Q: How can a nanobody grip a mostly helical surface where glycine, alanine and larger hydrophobic residues lie among lysines and glutamates? It has to cover the nonpolar parts while leaving the charges a partner or access to water. The target here is a bacterial antibiotic biosynthesis monooxygenase.

Target: MSNTVYWLLETIIKDGESENLKALMDEMVSATKENEPGAIIYDWSVSEDGKKCNILEMYKDSEAVMNHMGIFGKNYAARFMSILEIKKYVCYGNPDEKVVSALSKLGVVFMKPLGGFHR

Starting nanobody: EVKLVESGGGLVQPGGSLRLSCAASGRGITFQGLGWYRQTPGKQRDLVAGIYKNGKIDYGDSVKGRFTISRDNTKNTVYLQMNSLKPEDTAVYYCAALAYDEDEPVFGLYWGQGTQVTVSS

Predicted starting complex, target first:
């Protein structure tokens, strides 16, 4: 049974911030890839009109989530929030109590697993 | 562990001014942003003004040109100067902090208790 925790983070790109977004994304993706082996999926995508940025994230377990959230909060949060406006944040999988507490501070909605699989 | 202490609300006539202040504190807390939201009954909280650690400032469309946010970094205090007040500005004003807790590396948005601003003749 999987301990994975995952979400699709839906955001709006603030006016005039597209180049700053590219710079931030490149830095965060590079750092996550090199430093966070527990991050299984870390995919940033922009809408065709260039106004939305969706980030698909999957972590092997709750410890990996907390590690990522710590790095984000320390190094990137102010810059991220100055560029992007979060519109929807829904968490799936099997977060532990620490993850639920942490993500709730960002207004996350939690969905309980009903069934399904991922490898 | 995050503490937000607001002051400066009250009753004022249309066209008048108020200055809100919010002192933010917390052991092991790094404040990434400070700001003000407001809420009228039956509605969601709306951004009024925010100032981020990198110095970037956001204003809500309805207050641009009338409200000014400023920050005293030595005291972690944010101020909202509200000029040319209108009856539509009547709301509960909440101090909000975007904060990182270094002891339990948790990032979140924290709220004060709110202060009433009433603009009425």
């Amino acid at each position: 049974m999987s301990n994975t925790v995952y979400w699709l983070l839906e955001t709006i790109i603030k006016d005039g911030e597209s180049e700053n977004l590219k710079a931030l994304m490149d830095e965060m993706v590079s750092a996550t890839k090199e430093n966070e082996p527990g991050a299984i999926i870390y995919d940033w995508s922009v809408s065709e009109d260039g106004k939305k940025c969706n980030i698909l994230e999957m972590y092997k377990d709750s410890e990996a989530v907390m590690n990522h959230m710590g790095i984000f909060g320390k190094n990137y949060a102010a810059r991220f929030m100055s560029i992007l406006e979060i519109k929807k944040y829904v968490c799936y999988g099997n977060p532990d109590e620490k993850v639920v507490s942490a993500l709730s501070k960002l207004g996350v909605v939690f969905m309980k697993p009903l069934g399904g699989f991922h490898r | 562990e995050v503490k937000l202490v607001e002051s400066g609300g009250g009753l004022v006539q249309p066209g008048g001014s108020l200055r809100l202040s919010c002192a933010a504190s917390g052991r092991g807390i790094t404040f990434q942003g400070l700001g003000w939201y407001r809420q009228t009954p039956g509605k969601q909280r709306d951004l009024v003004a925010g100032i981020y650690k990198n110095g970037k400032i956001d204003y809500g469309d309805s207050v641009k040109g009338r409200f000014t946010i400023s920050r005293d970094n030595t005291k972690n205090t944010v101020y909202l100067q509200m000029n040319s007040l209108k009856p539509e500005d009547t709301a509960v004003y909440y101090c909000a902090a975007l904060a990182y807790d270094e002891d339990e590396p948790v990032f979140g948005l924290y709220w004060g208790q709110g202060t009433q601003v009433t603009v009425s003749s």

A: A series of mutants shows the preferences, though all structures and outcomes here are computed predictions, with nothing measured. Numbering runs sequentially along each chain, not by an antibody scheme. Every mutant is made from the running best nanobody and compared with it.

Q: What does Tyr52 to His do, in CDR2?

A: The modelled interface deteriorates. Tyrosine hydrogen-bonds to target Lys14 and rests against target Met81 and Ser82, while the mutant cannot be placed reliably. The shorter histidine may be unable to do both jobs.

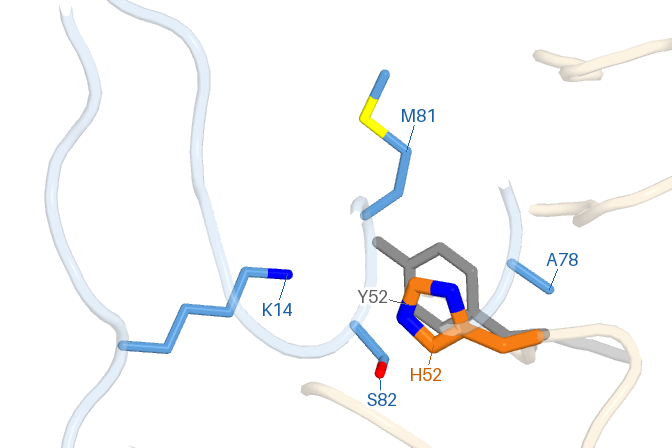
Tyr52 to His, with the old side chain gray, the new one orange, and target residues including Lys14, Met81 and Ser82 blue. Each close-up shows one of several predicted models, with close polar atoms joined by dashes; the text follows the consensus of the predictions, so the two can differ.

Q: And Asn54 to Tyr in CDR2, with Val106 to Ile and Gly108 to Tyr in CDR3?

A: The modelled interface deteriorates, leaving no dependable pose. Val106 lies against target Ala102 and Lys105, and the other two original residues only graze the target. All three changes add bulk, so crowding is plausible, but none can be singled out.

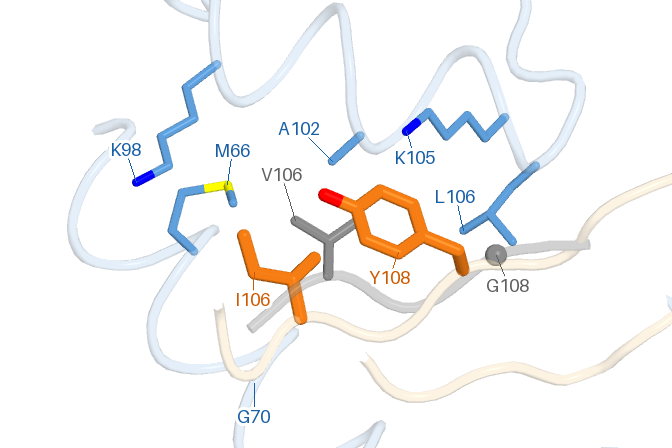
Val106 to Ile and Gly108 to Tyr, near target Ala102, Lys105 and Leu106.

Q: What about Phe107 to Tyr, Leu109 to Phe and Tyr110 to Trp, all in CDR3?

A: The modelled interface holds level, so the start remains the running best. Either ring at 107 covers the patch around target Phe72, while positions 109 and 110 keep their contacts with target Lys105.

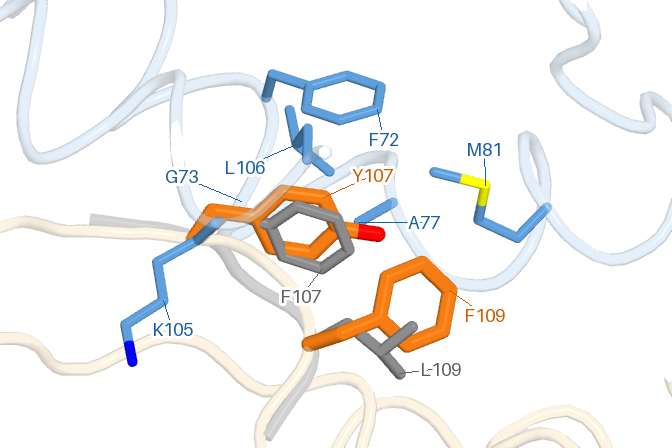
Phe107 to Tyr and Leu109 to Phe, near target Phe72, Met81 and Lys105.

Q: How about Lys53 to Tyr and Asn54 to Arg in CDR2, with Tyr100 to Lys in CDR3?

A: Together they make the modelled interface deteriorate, and the placement becomes uncertain. Lys53 and Asn54 hardly reach the target, whereas Tyr100 lies over target Gly70, Gly73 and Lys74. Trading that ring for a positive charge beside a lysine may hurt, though this change is not isolated.

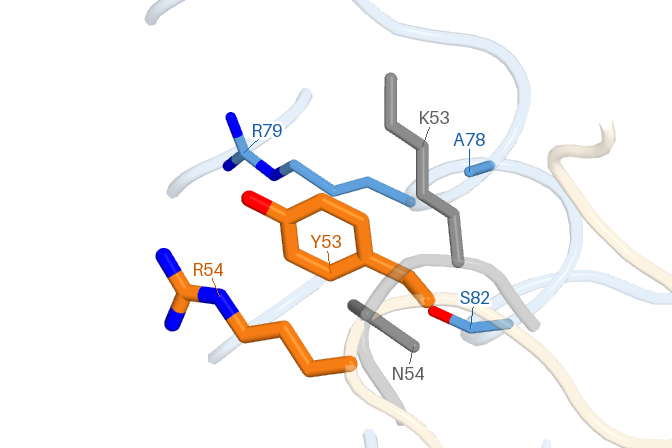
Lys53 to Tyr and Asn54 to Arg, near target Ala78, Arg79 and Ser82.

Q: What happens with Asp58 to Ser, in CDR2?

A: The modelled interface improves, and Ser58 is carried forward. A salt bridge to target Lys14 gives way to a hydrogen bond and packing with it. Framework Asp46 gains a salt bridge to target Lys87, although binder acids also approach target Glu85 and Asp15, and Phe107 leaves target Met81. The smaller residue may let the nanobody settle differently.

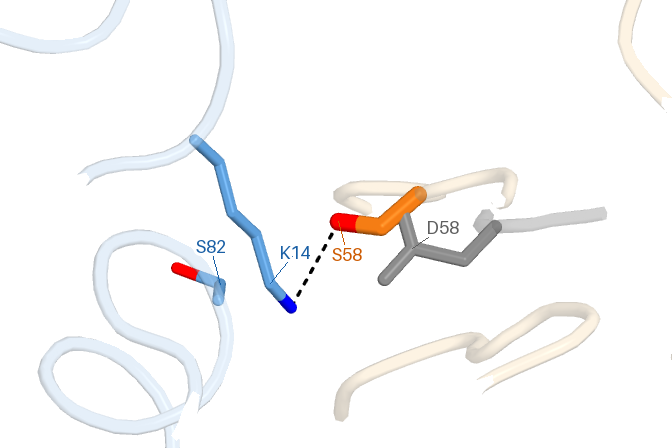
Asp58 to Ser, beside target Lys14 and Ser82.

Q: And Tyr52 to Pro?

A: The modelled interface deteriorates sharply, with no trustworthy pose. In the running best, tyrosine hydrogen-bonds to both target Lys14 and the backbone of target Met81. Proline's side chain can do neither and may distort the loop.

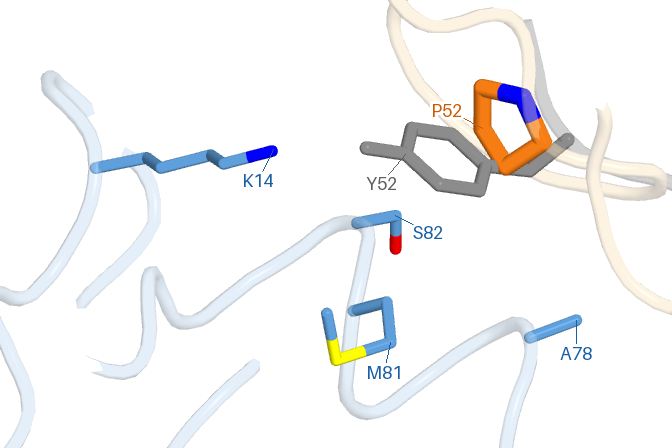
Tyr52 to Pro, beside target Lys14, Met81 and Ser82.

Q: What does Leu109 to Phe do alone?

A: It leaves the modelled interface about the same and is not kept. The ring adds contact with target Leu106, and the hydrogen bond to target Lys105 persists, as expected for one joining two backbones.

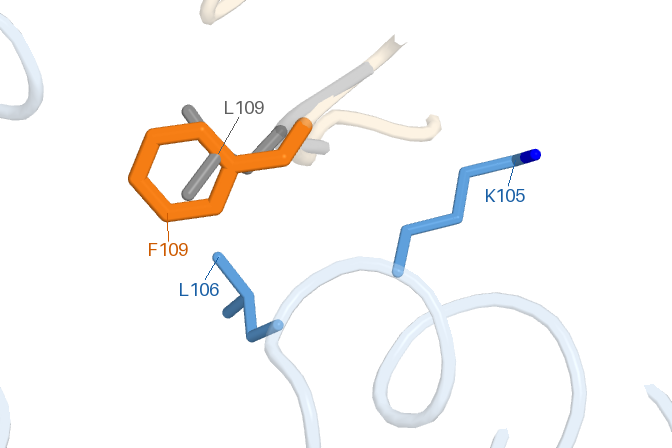
Leu109 to Phe, beside target Lys105 and Leu106.

Q: How does Tyr52 to Asn fare?

A: The modelled interface deteriorates greatly, and no reliable placement emerges. Asparagine can hydrogen-bond, but probably lacks the reach and surface to engage target Lys14, Met81 and Ser82 as tyrosine does.

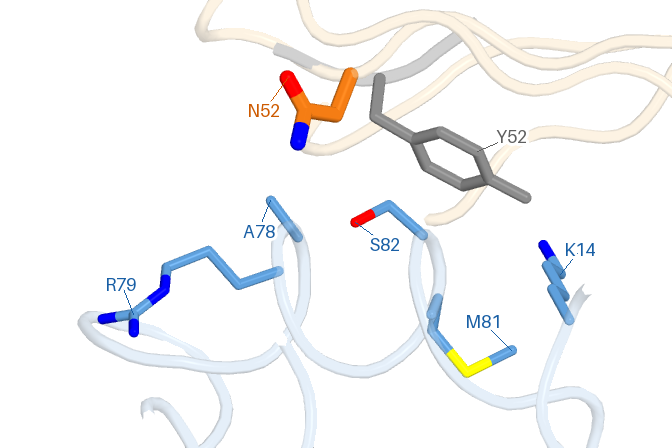
Tyr52 to Asn, beside target Lys14, Met81 and Ser82.

Q: What about Gln32 to Lys in CDR1, with Pro105 to Gly in CDR3?

A: With this pair the modelled interface improves, and both join the running best. Position 32 trades a hydrogen bond to the backbone of target Gly73 for packing against target Ala78. Gly105 brushes target Met69 and Gly70, where proline has no lasting contact. A freer loop might help, but these contacts do not clearly explain the gain.

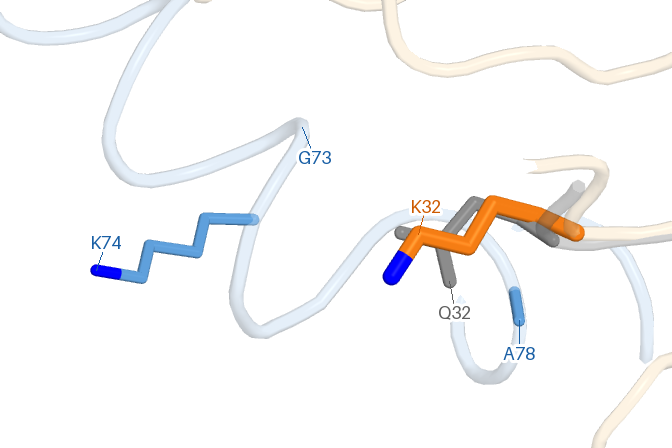
Gln32 to Lys, beside target Gly73, Lys74 and Ala78.

Q: And Tyr52 to Leu?

A: The modelled interface deteriorates severely, leaving the pose unresolved. Leucine cannot replace tyrosine's hydrogen bonds to target Lys14 and Met81, which suggests that hydrophobicity alone is insufficient here.

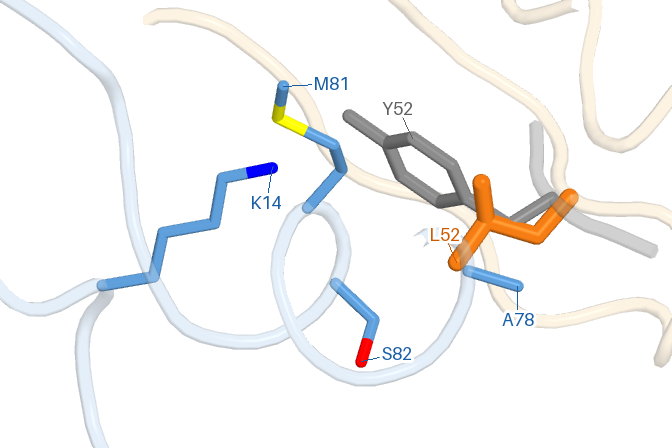
Tyr52 to Leu, beside target Lys14, Met81 and Ser82.

Q: What comes of Phe107 to Leu?

A: The modelled interface improves greatly, and Leu107 is kept. Leucine retains contact with target Phe72, Gly73, Ala77 and Leu106, giving up Met81. Elsewhere, binder Ser58 gains a hydrogen bond to the backbone of target Ser82, and binder Glu102 a salt bridge to target Lys74. A smaller hydrophobic group may fit this patch better and let other parts approach.

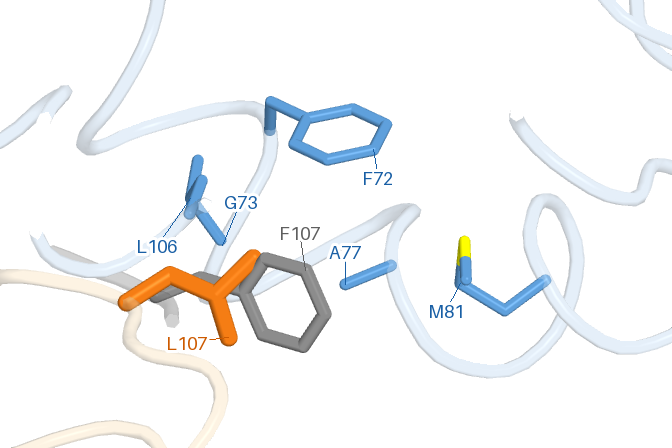
Phe107 to Leu, among target Phe72, Gly73, Ala77, Met81 and Leu106.

Q: How about Lys32 to Gln, Tyr100 to Phe and Leu109 to Phe together?

A: The modelled interface is no better or worse, and the running best stands. Gln32 adds a hydrogen bond to the backbone of target Gly73, Phe100 reaches target Gly70, and Phe109 meets target Met81 and Leu106. Framework bonds to target Glu85 and Lys87 disappear, perhaps offsetting those additions.

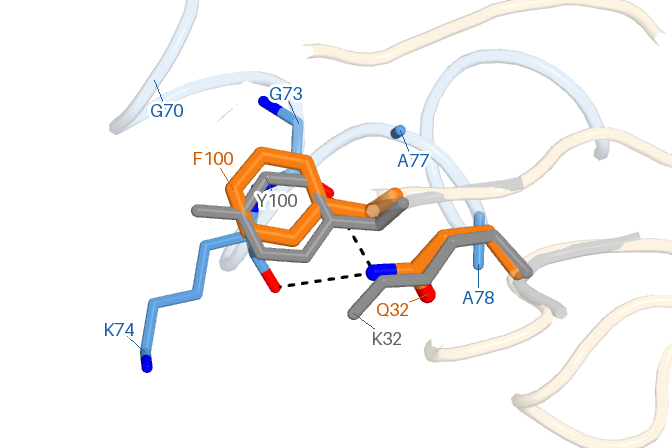
Lys32 to Gln and Tyr100 to Phe, near target Gly70, Gly73, Lys74 and Ala78.

Q: And Tyr100 to Phe by itself?

A: The modelled interface stays level, so the change is dropped. Both rings cover target Gly73 and Lys74, with phenylalanine adding Gly70 while some hydrogen bonds elsewhere lapse. The hydroxyl appears dispensable here.

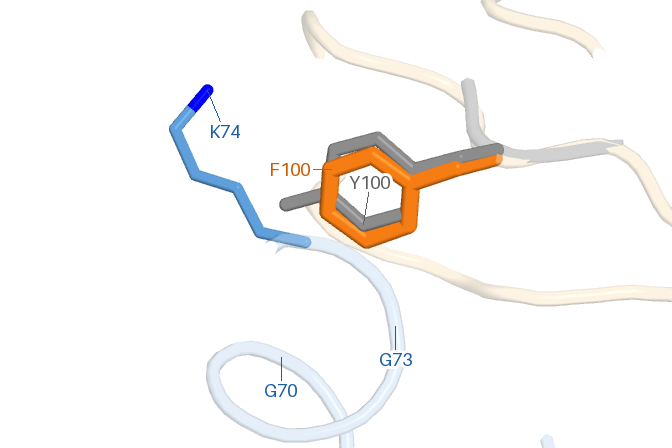
Tyr100 to Phe, over target Gly70, Gly73 and Lys74.

Q: What does Tyr52 to Asp do?

A: The modelled interface deteriorates steeply. Aspartate only skims target Ala78 and Ser82, losing tyrosine's bonds to target Lys14 and Met81. Its charge could suit the lysine, but it seems too short to get there.

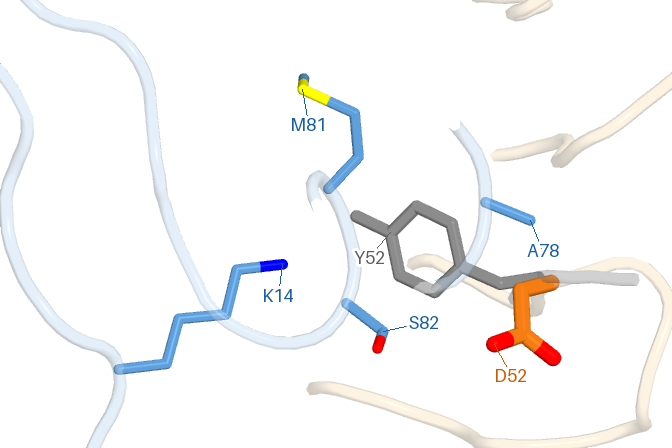
Tyr52 to Asp, beside target Lys14, Ala78, Met81 and Ser82.

Q: What about Lys56 to Arg in CDR2, with Tyr100 to Trp and Gly105 to Lys?

A: The modelled interface improves, and all three are carried forward. Arg56 keeps the salt bridge to target Glu17 and the packing against target Ser82. Trp100 spans target Gly70 as well as Gly73 and Lys74, while binder Lys105 remains marginal and binder Glu102 loses its salt bridge. Glycines expose a helix's backbone, which may suit a broad ring, but no single change can take the credit.

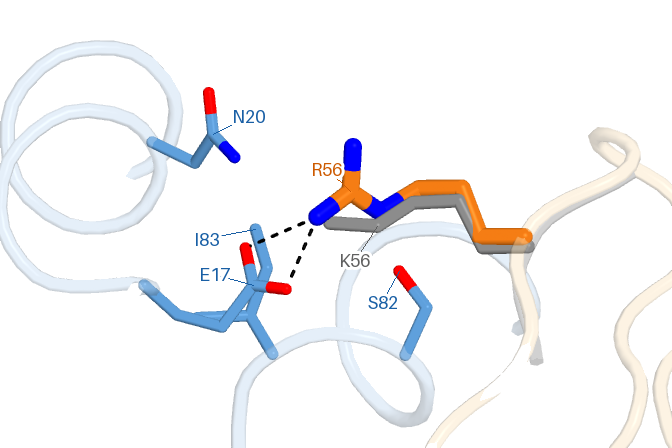
Lys56 to Arg, near target Glu17, Asn20 and Ser82.

Q: And Leu109 to Met?

A: It makes little difference to the modelled interface, so leucine stays. Methionine loses contact with target Leu106 but preserves the backbone hydrogen bond to target Lys105.

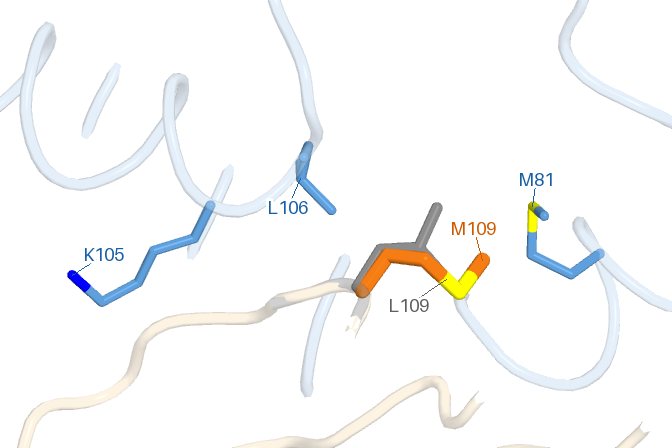
Leu109 to Met, near target Met81, Lys105 and Leu106.

Q: How does Tyr52 to Thr fare?

A: The modelled interface deteriorates. Threonine sits against target Ala78 and Ser82 but lacks tyrosine's hydrogen bonds to target Lys14 and Met81, and the framework salt bridge to target Lys87 is lost. Local packing apparently cannot make up for lost reach.

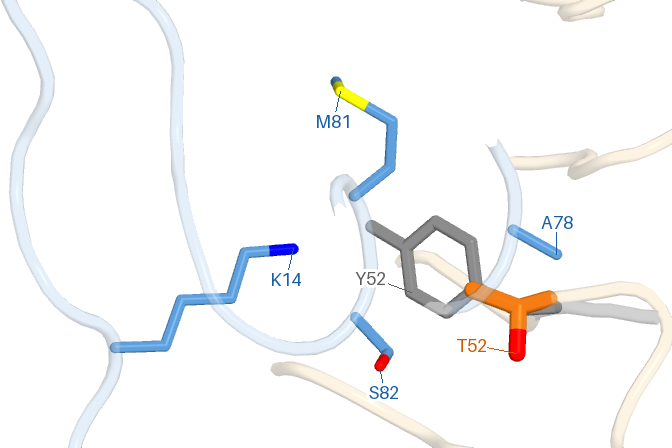
Tyr52 to Thr, beside target Lys14, Ala78, Met81 and Ser82.

Q: What happens with Ser58 to Ile?

A: Here the modelled interface deteriorates, and serine is retained. Isoleucine still touches target Lys14 but cannot hydrogen-bond to it or to the backbone of target Ser82, and framework bonds to target Glu85 and Lys87 vanish. A bulky nonpolar group seems ill suited to this polar spot.

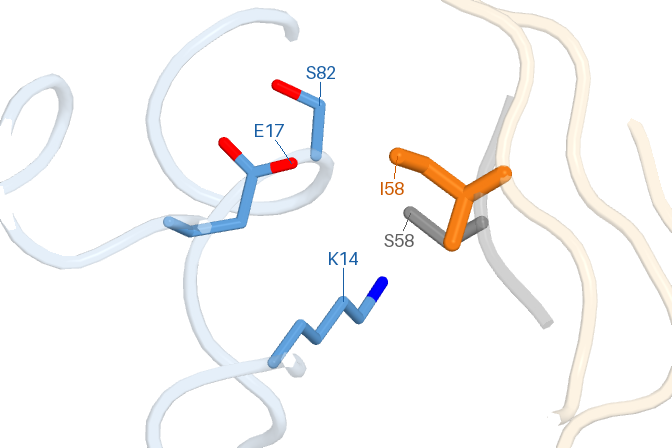
Ser58 to Ile, beside target Lys14, Glu17 and Ser82.

Q: Which design is best overall?

A: It is the one carrying Lys32, Arg56, Ser58, Trp100, Lys105 and Leu107. Its modelled interface is greatly improved over the start and is predicted with confidence.

Best design: EVKLVESGGGLVQPGGSLRLSCAASGRGITFKGLGWYRQTPGKQRDLVAGIYKNGRISYGDSVKGRFTISRDNTKNTVYLQMNSLKPEDTAVYYCAALAWDEDEKVLGLYWGQGTQVTVSS

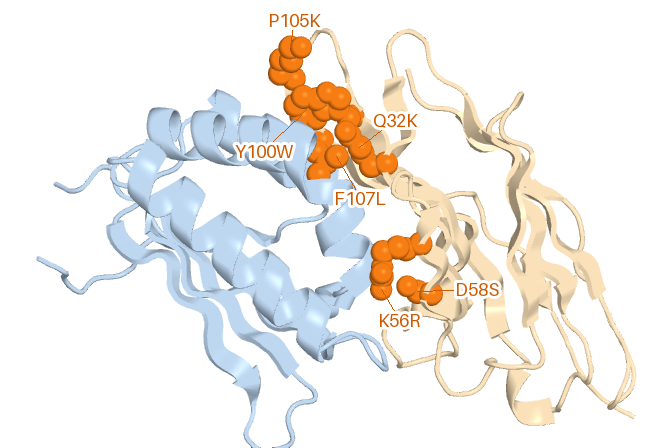
The whole final complex, with the target pale blue, the binder pale orange, and side chains that differ from the start as orange spheres.

Q: What does this target want from a binder?

A: In CDR2, the predictions favor tyrosine at 52, combining a ring against target Met81 and Ser82 with a hydroxyl that reaches target Lys14. They favor a small, neutral hydrogen-bonding residue at 58, and the best design keeps a positive charge at 56 facing target Glu17.

In CDR3, they favor leucine over an aromatic ring at 107, on the patch around target Phe72, and accept tyrosine, phenylalanine or tryptophan at 100 over the target's helical glycines. Position 109 bonds through its backbone and tolerates several hydrophobic side chains. Binder Lys32, Leu98 and Val106 add packing, while framework Asp46 and Lys64 pair with target Lys87 and Asp15.

The predictions argue most firmly against replacing Tyr52, and also against isoleucine or aspartate at 58. Lysine at 100 and added bulk at 54, 106 and 108 deserve caution, though they are seen only in combined changes.